The target is an anti-sigma-factor from Gammaproteobacteria.

Target sequence: MDIKRTITECGDLIVKLNGDFDALSVAEIRPDFEAITAEVQQQIILDLRQVGFIDSSGIGAIVFLYKRLKAEGRGLELTGARGQPKQLLELLRIHQVISIR

Starting binder: SEDDEEIRRLLRRLEEAADRFERWLENGGDDEEALVAIFREAGAIFRQFYKRRIERDPRFQRIEERDFRVFQEILQRMLEDDELAELVYNVV

A model of the two together, with the target as the first chain:
């Protein structure tokens, strides 16, 4: 799992994930997610365009990140999901809780 | 064939997980460790479906919202319960 960060002109943080989002990759990126929760950007955009597969561990990590950010008044948005990740997010009704574009 | 047997085995396991979830609800829906265990089993089954591209199999169309209800339930509970969210996030 590769992770890439970009700060937009508005100060938002775009976090691009590349690869499968499963138990192994969650363990690898957990320090990055913890670092994101400690940063100052008010809006985090998690770009899933290059994520080919997501499982329960990946969903758990997304919900955890959302809850940590929300506790600080910060927001999380998911973008770019397609294929299996898009199907799973739709089945779980994630859009009712976490913004999805 | 071996592929057909594997698909049938996965579908049977998924039905069993959904049955466990329904019984969990009937028993009061209070045992969070049991809910996490059911969630993991269902997740492992879906991982095998998607990694094996079984979702293109016509038999996959029989997977219904009933089979995903455990995921929806645990998600809703994680949003309301910080301890459960930590349990799901940190569990191997």
């Amino acid at each position: 799992m590769d992770i890439k960060r970009t700060i937009t002109e508005c100060g938002d943080l775009i976090v691009k994930l590349n690869g499968d989002f499963d138990a192994l990759s969650v363990a690898e990126i957990r320090p990055d997610f913890e670092a994101i929760t400690a940063e100052v950007q008010q809006q985090i955009i998690l770009d899933l365009r290059q994520v080919g597969f997501i499982d329960s561990s990946g969903i758990g990590a997304i919900v955890f990140l959302y809850k940590r950010l929300k506790a600080e008044g910060r927001g999380l948005e998911l973008t770019g999901a397609r294929g299996q990740p898009k199907q799973l997010l739709e089945l779980l009704r994630i859009h009712q809780v976490i913004s999805i574009r | 064939s071996e592929d057909d047997e594997e698909i049938r085995r996965l579908l049977r396991r998924l039905e069993e997980a959904a049955d466990r979830f329904e019984r969990w609800l009937e028993n009061g829906g209070d045992d969070e460790e049991a809910l996490v265990a059911i969630f993991r089993e269902a997740g492992a089954i879906f991982r095998q479906f998607y990694k094996r591209r079984i979702e293109r199999d016509p038999r996959f169309q029989r997977i219904e919202e009933r089979d995903f209800r455990v995921f929806q339930e645990i998600l809703q509970r994680m949003l309301e319960d910080d301890e459960l969210a930590e349990l799901v996030y940190n569990v191997v």

Every structure and outcome here is a computed prediction, not a laboratory measurement.

Step 1. Is swapping the binder's Glu65 to Arg and Tyr89 to Phe expected to keep, gain or lose binding?

Result: Likely to gain binding, so this becomes the parent sequence, the base for further swaps. Phe89, in helix 4, keeps tyrosine's contacts with target Arg30, Ala61 and Phe64 and adds Val26, Phe33 and Glu34. In a loop, Arg65 replaces a salt bridge to target Arg93 with a pairing of like charges, so Phe89 seems the likelier contributor.

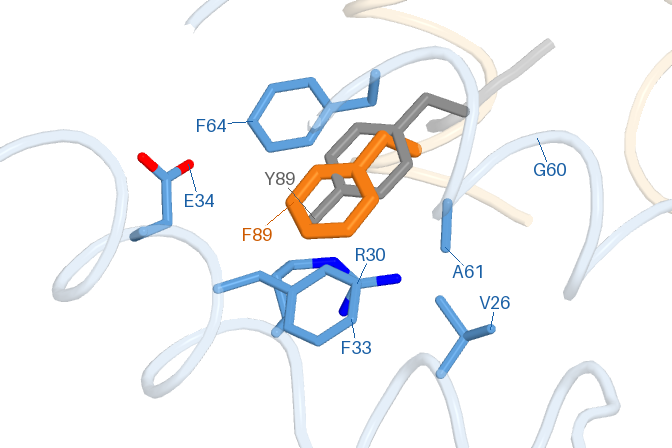
Tyr89 to Phe (old side chain gray, new orange) among target Val26, Arg30, Phe33 and Phe64 (blue). In every panel, a dashed line is a polar contact in that particular model; the text follows the consensus of the predictions, so the two can differ.

Step 2. True or false: swapping Gln72 to Asn, Glu80 to Arg, Asp81 to Ser and Glu86 to Arg would improve on the parent sequence.

Result: False, it is predicted to do far worse. No reliable complex emerges. Glu86 in helix 4 normally pairs with target Arg68, so charge reversal is a plausible, unisolated cause.

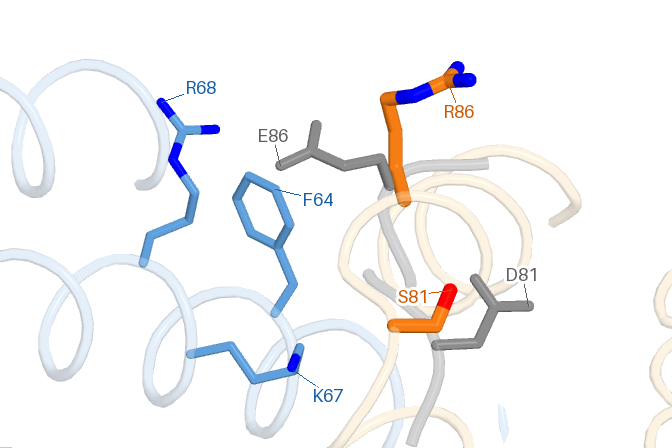
Glu86 to Arg and Asp81 to Ser beside target Phe64, Lys67 and Arg68.

Step 3. Are Phe71 to Leu and Phe89 to Tyr together positive, negative or null for affinity?

Result: Strongly negative, by prediction. The binder's placement becomes uncertain. Phe71 in helix 3 normally rests against target Ser56 and Leu88, so both swaps disturb aromatic contacts.

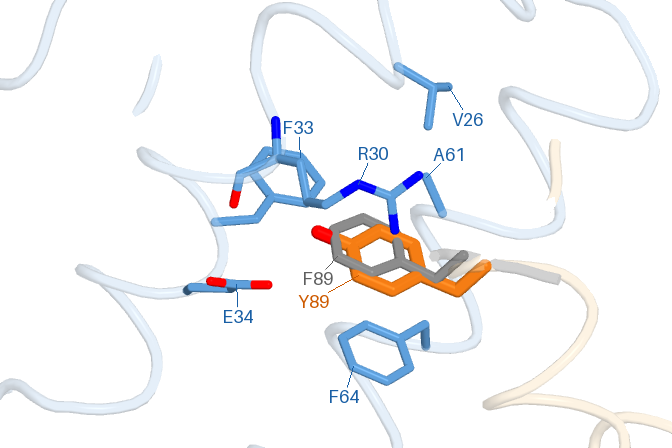
Phe89 to Tyr near target Val26, Phe33 and Phe64.

Step 4. Would Phe89 to Tyr alone keep, gain or lose binding?

Result: Likely to lose a great deal. One added hydroxyl leaves no dependable docking, suggesting that the largely nonpolar pocket around target Phe33, Ala61 and Phe64 accommodates it poorly.

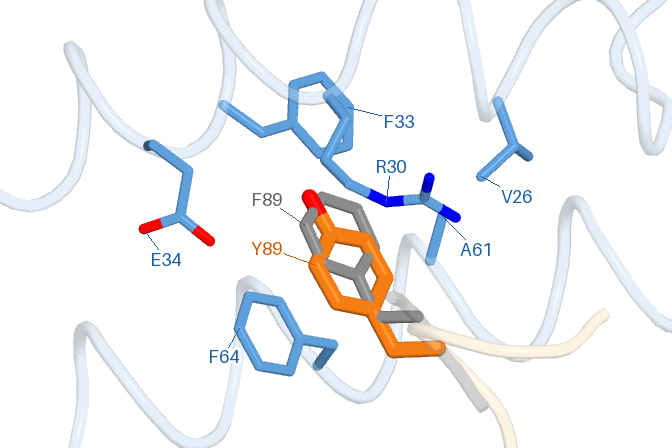
Phe89 to Tyr facing target Phe33, Ala61 and Phe64.

Step 5. True or false: a variant with Phe46 to Thr, Phe71 to Trp, Met78 to Tyr and Asp82 to Tyr would outperform the parent sequence.

Result: False, it is expected to underperform badly. Its binding mode is unresolved. The swaps remove a ring lying against target Phe53, Gln84 and Leu88, enlarge two helix 3 contacts and delete the charge paired with target Lys67. Any could be responsible.

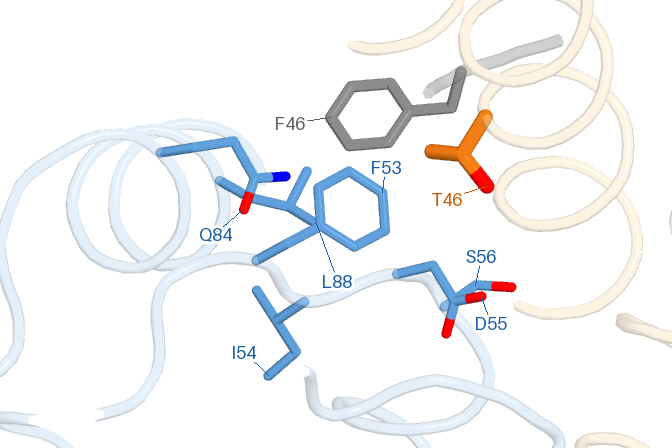
Phe46 to Thr beside target Phe53, Gln84 and Leu88.

Step 6. How would you rate Asn90 to Arg for affinity: positive, negative or null?

Result: Positive, most likely, and Arg90 joins the parent sequence. In helix 4, asparagine grazes target Arg30 and Glu34, while arginine grazes only Arg30. These contacts do not explain the gain.

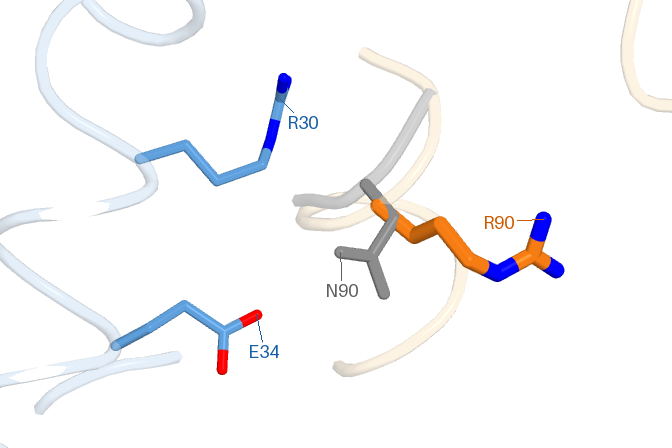
Asn90 to Arg near target Arg30 and Glu34.

Step 7. With Arg90 present, is Phe89 to Tyr expected to keep, gain or lose binding?

Result: Likely to lose binding heavily. Tyrosine adds a hydrogen bond to the backbone of target Arg30 but gives up packing with Phe33 and Glu34. The polar contact apparently cannot repay the poorer fit.

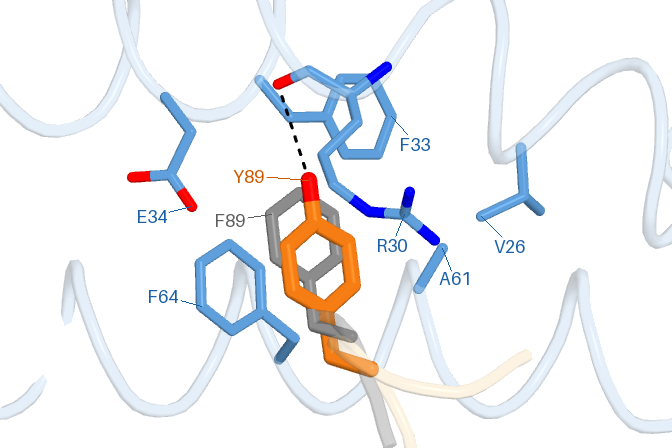
Phe89 to Tyr beside target Arg30, Phe33 and Glu34.

Step 8. True or false: combining Phe46 to Ala, Phe60 to Tyr, Phe89 to Tyr and Val92 to Ser would beat the parent sequence.

Result: False, it is predicted to fall far short. The variant cannot be placed reliably. Tyr89 alone could account for this, though stripping helix 2 of the Phe46 ring, which covers target Phe53 and Leu88, may contribute.

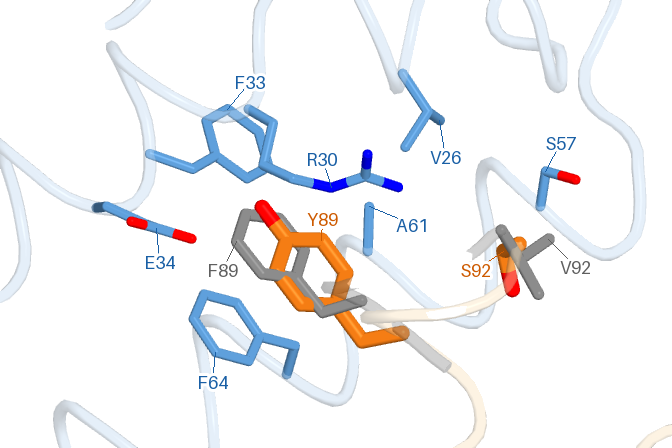
Phe89 to Tyr and Val92 to Ser with target Arg30, Ser57 and Phe64.

Step 9. Do Phe39 to His and Phe89 to Met together rate as positive, negative or null for affinity?

Result: Very negative, most likely. No clear arrangement emerges. Histidine puts a more polar ring where Phe39 meets target Ser56 and Ser57, and flexible methionine may fill Phe89's pocket less well. Their effects cannot be separated.

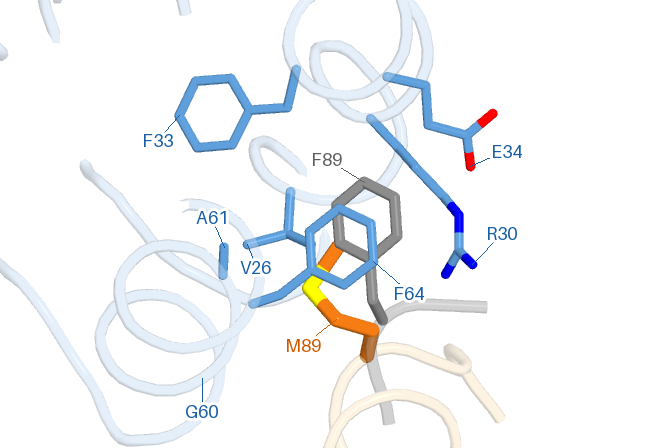
Phe89 to Met among target Phe33, Ala61 and Phe64.

Step 10. Should Gly43 to Lys keep, gain or lose binding?

Result: A large loss is predicted. Gly43 in helix 2 lies close to target Phe53, Asp55 and Ser56. Lysine yields no trustworthy complex, probably because a long side chain has no room there.

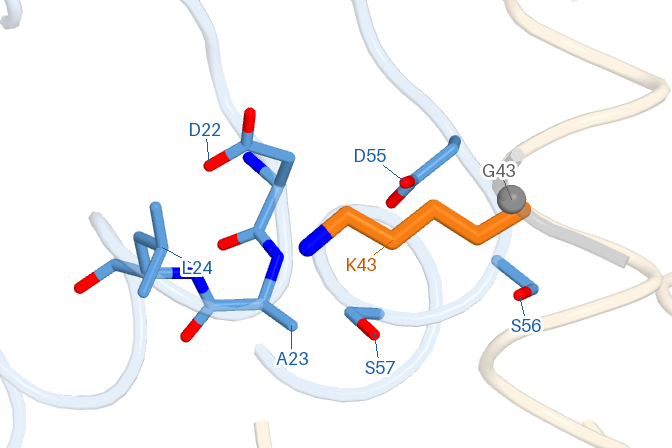
Gly43 to Lys, overlaid on the parent's pose, near target Asp22, Asp55 and Ser56.

Step 11. True or false: Phe39 to Leu with Phe71 to Leu would bind better than the parent sequence.

Result: False, it is expected to underperform. Leu39 only brushes target Ser56 and loses Ser57, while Leu71 keeps Ser56 but loses Leu88 and Leu92. Binder Phe89 also loses target Glu34. Leucine is hydrophobic but seems to lack the rings' reach.

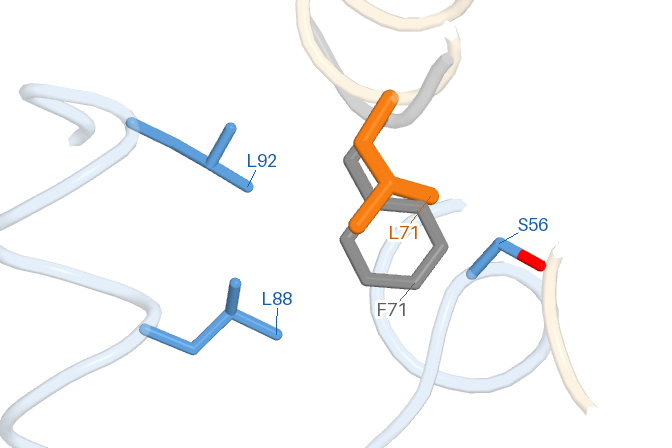
Phe71 to Leu beside target Ser56, Leu88 and Leu92.

Step 12. Is Gln72 to Arg plus Val92 to Ser positive, negative or null for affinity?

Result: Negative, most likely. Arg72 in helix 3 leans on target Leu92 as glutamine does. The binder's terminal Ser92 gains packing with target Ser57 and a backbone hydrogen bond to Arg30, so the contacts leave the decline unexplained.

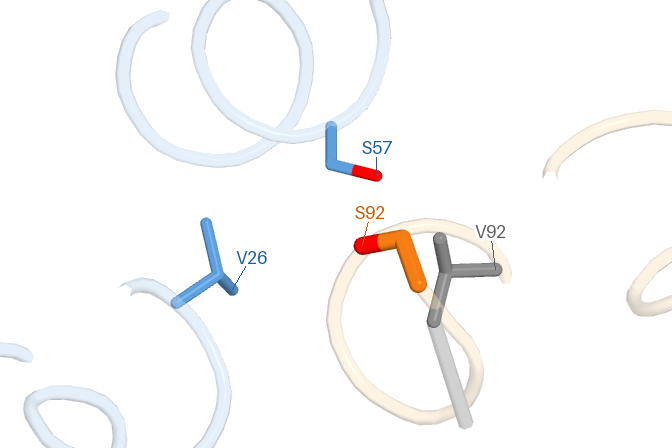
Val92 to Ser near target Val26 and Ser57.

Step 13. Would you expect Arg47 to Gln to keep, gain or lose binding?

Result: Likely to lose binding by a wide margin. Glutamine in helix 2 still meets target Phe53, but arginine's salt bridges to Asp20 and Asp22 vanish. This acidic loop appears to want a positive partner.

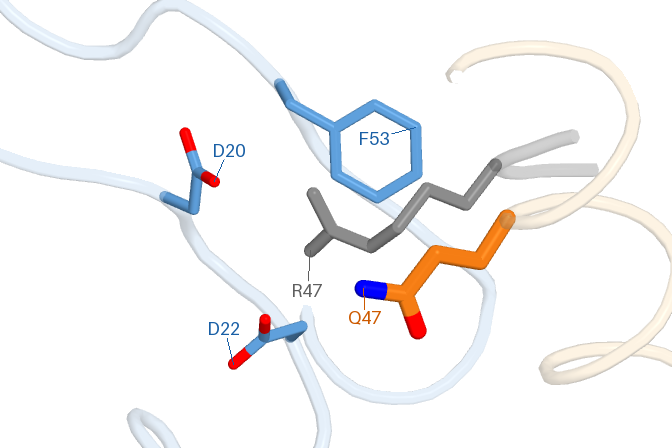
Arg47 to Gln beside target Asp20, Asp22 and Phe53.

Step 14. True or false: a variant with Val36 to Ala, Gln72 to Arg, Asp81 to Ser and Ala85 to Thr would outperform the parent sequence.

Result: True, by prediction, and all four swaps carry forward. Alanine at 85 in helix 4 touches only target Lys67, whereas threonine, with both a hydroxyl and a methyl, also hydrogen-bonds to it and reaches Val63 and Phe64. The binder's loop residue Ser81 adds a backbone hydrogen bond to that lysine. Ala36 makes no lasting contact, and Arg72 stays against target Leu92. The contacts around the lysine plausibly help, though no swap is isolated.

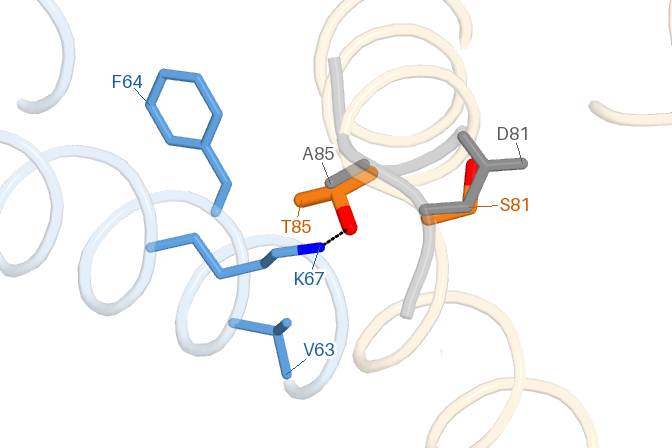
Ala85 to Thr and Asp81 to Ser with target Val63, Phe64 and Lys67.

Step 15. How does Val92 to Ser alone rate for affinity: positive, negative or null?

Result: Negative, most likely. Serine keeps valine's contact with target Ser57, and binder Ser92 and Arg90 gain backbone hydrogen bonds to target Arg30. Valine's nonpolar bulk may matter, but the contacts show no cause.

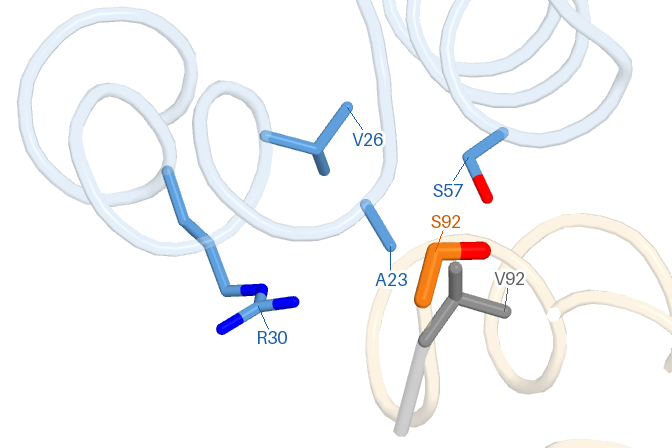
Val92 to Ser among target Ala23, Val26, Arg30 and Ser57.

Step 16. Is Val88 to Arg expected to keep, gain or lose binding?

Result: Likely to lose binding sharply. Val88 in helix 4 lightly touches target Gly60. Arginine leaves the docking uncertain, perhaps because it forces bulk and charge into a tight space.

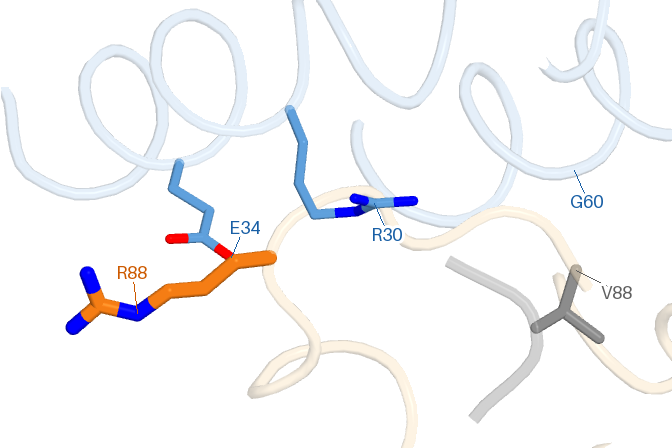
Val88 to Arg, overlaid on the parent's pose, near target Arg30, Glu34 and Gly60.

Step 17. True or false: Arg47 to Leu would outperform the parent sequence.

Result: False, it is predicted to underperform. Leucine retains target Phe53 but cannot pair with Asp20 or Asp22, again pointing to charge. A new backbone hydrogen bond from binder Val92 to target Arg30 apparently does not compensate.

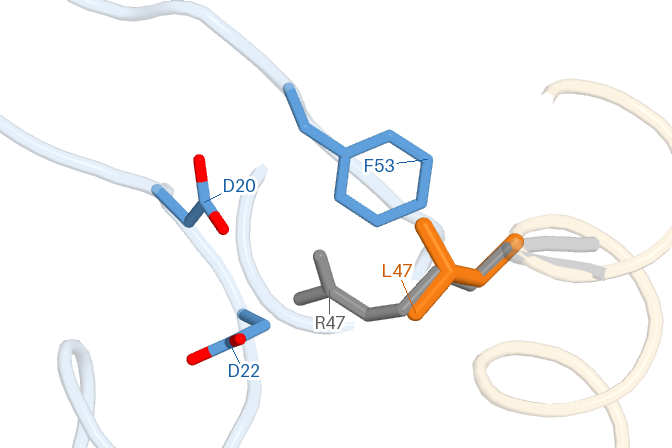
Arg47 to Leu beside target Asp20, Asp22 and Phe53.

Step 18. Are Tyr50 to Phe, Glu64 to Lys, Phe71 to Leu and Val91 to Ser jointly positive, negative or null for affinity?

Result: Strongly negative, most likely. Phe50 keeps target Phe53 and Gln84, and binder positions 64 and 91 remain peripheral. Leu71, however, loses target Ser56 and Leu88 and only skims Leu92. Despite some new contacts elsewhere, binder Phe39 and Phe46 also lose packing. Leu71 is a suspect, though never tested alone.

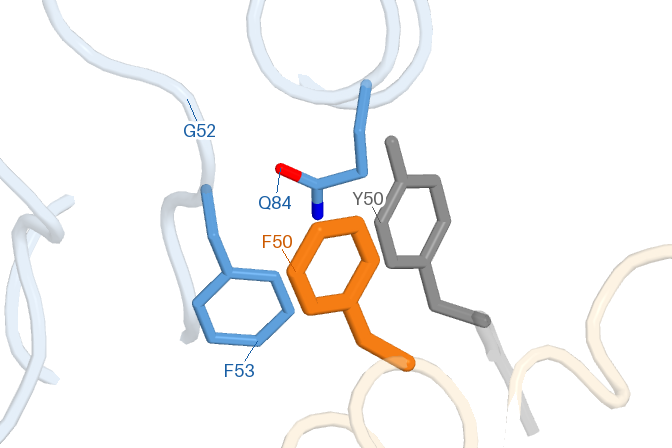
Tyr50 to Phe near target Gly52, Phe53 and Gln84.

Step 19. Would combining Tyr50 to Phe, Pro58 to Ala, Asp67 to Leu and Val92 to Ala keep, gain or lose binding?

Result: A large loss is expected. Phe50 in helix 2 loses target Phe53, while binder Phe39 and Phe46 lose target Ser57 and Gln84 respectively. Ala92 keeps target Ser57 and adds a backbone hydrogen bond to Arg30. Binder loop positions 58 and 67 make no stable target contact but might affect shape, so the cause remains open.

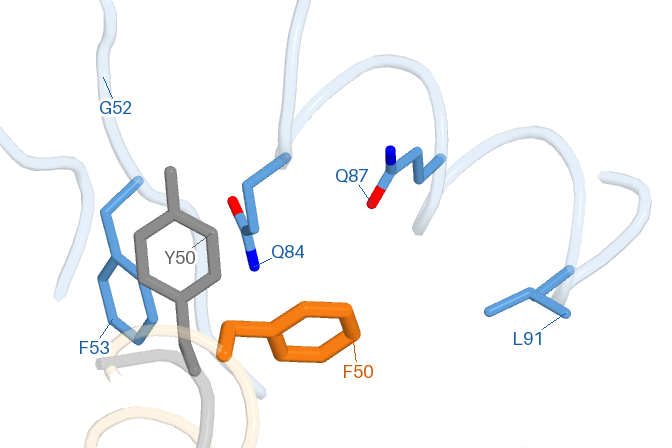
Tyr50 to Phe with target Phe53, Gln84 and Gln87.

The best design comes from step 14 and is predicted to bind far better than the start: SEDDEEIRRLLRRLEEAADRFERWLENGGDDEEALAAIFREAGAIFRQFYKRRIERDPRFQRIERRDFRVFREILQRMLESDELTELVFRVV

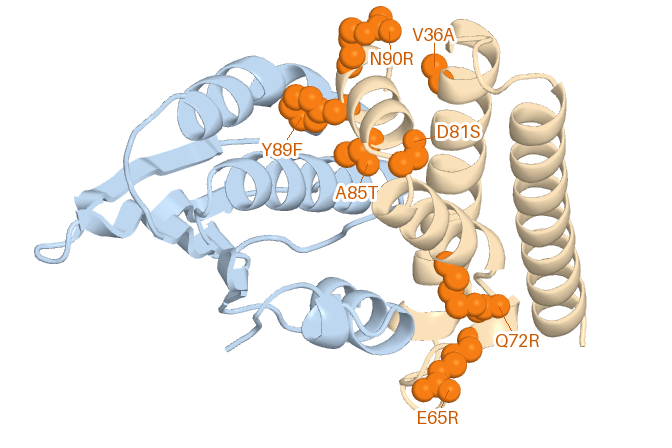
The whole complex, with the target pale blue, the binder pale orange and side chains changed from the start as orange spheres.

The predictions most clearly favor phenylalanine at binder position 89, in the pocket by target Phe33 and Phe64, and arginine at 47, opposite target Asp20 and Asp22. Single swaps also support Arg90 and Val92, for unclear reasons.

Combined swaps and modelled contacts suggest keeping aromatic rings at binder positions 39, 46, 50 and 71, over target Phe53, Ser56, Gln84 and Leu88. The binder's nonpolar Leu75, Met78 and Leu79 cover target Val63, Leu92, Ile94 and Val97. Its Ser81, Asp82 and Thr85 offer hydrogen bonds and a negative charge to target Lys67, and its Glu86 pairs with target Arg68.

The predictions disfavor tyrosine at 89, uncharged glutamine or leucine at 47, serine at 92, long positive side chains at 43 and 88 and, less certainly, smaller replacements for the rings at 39, 46 and 71.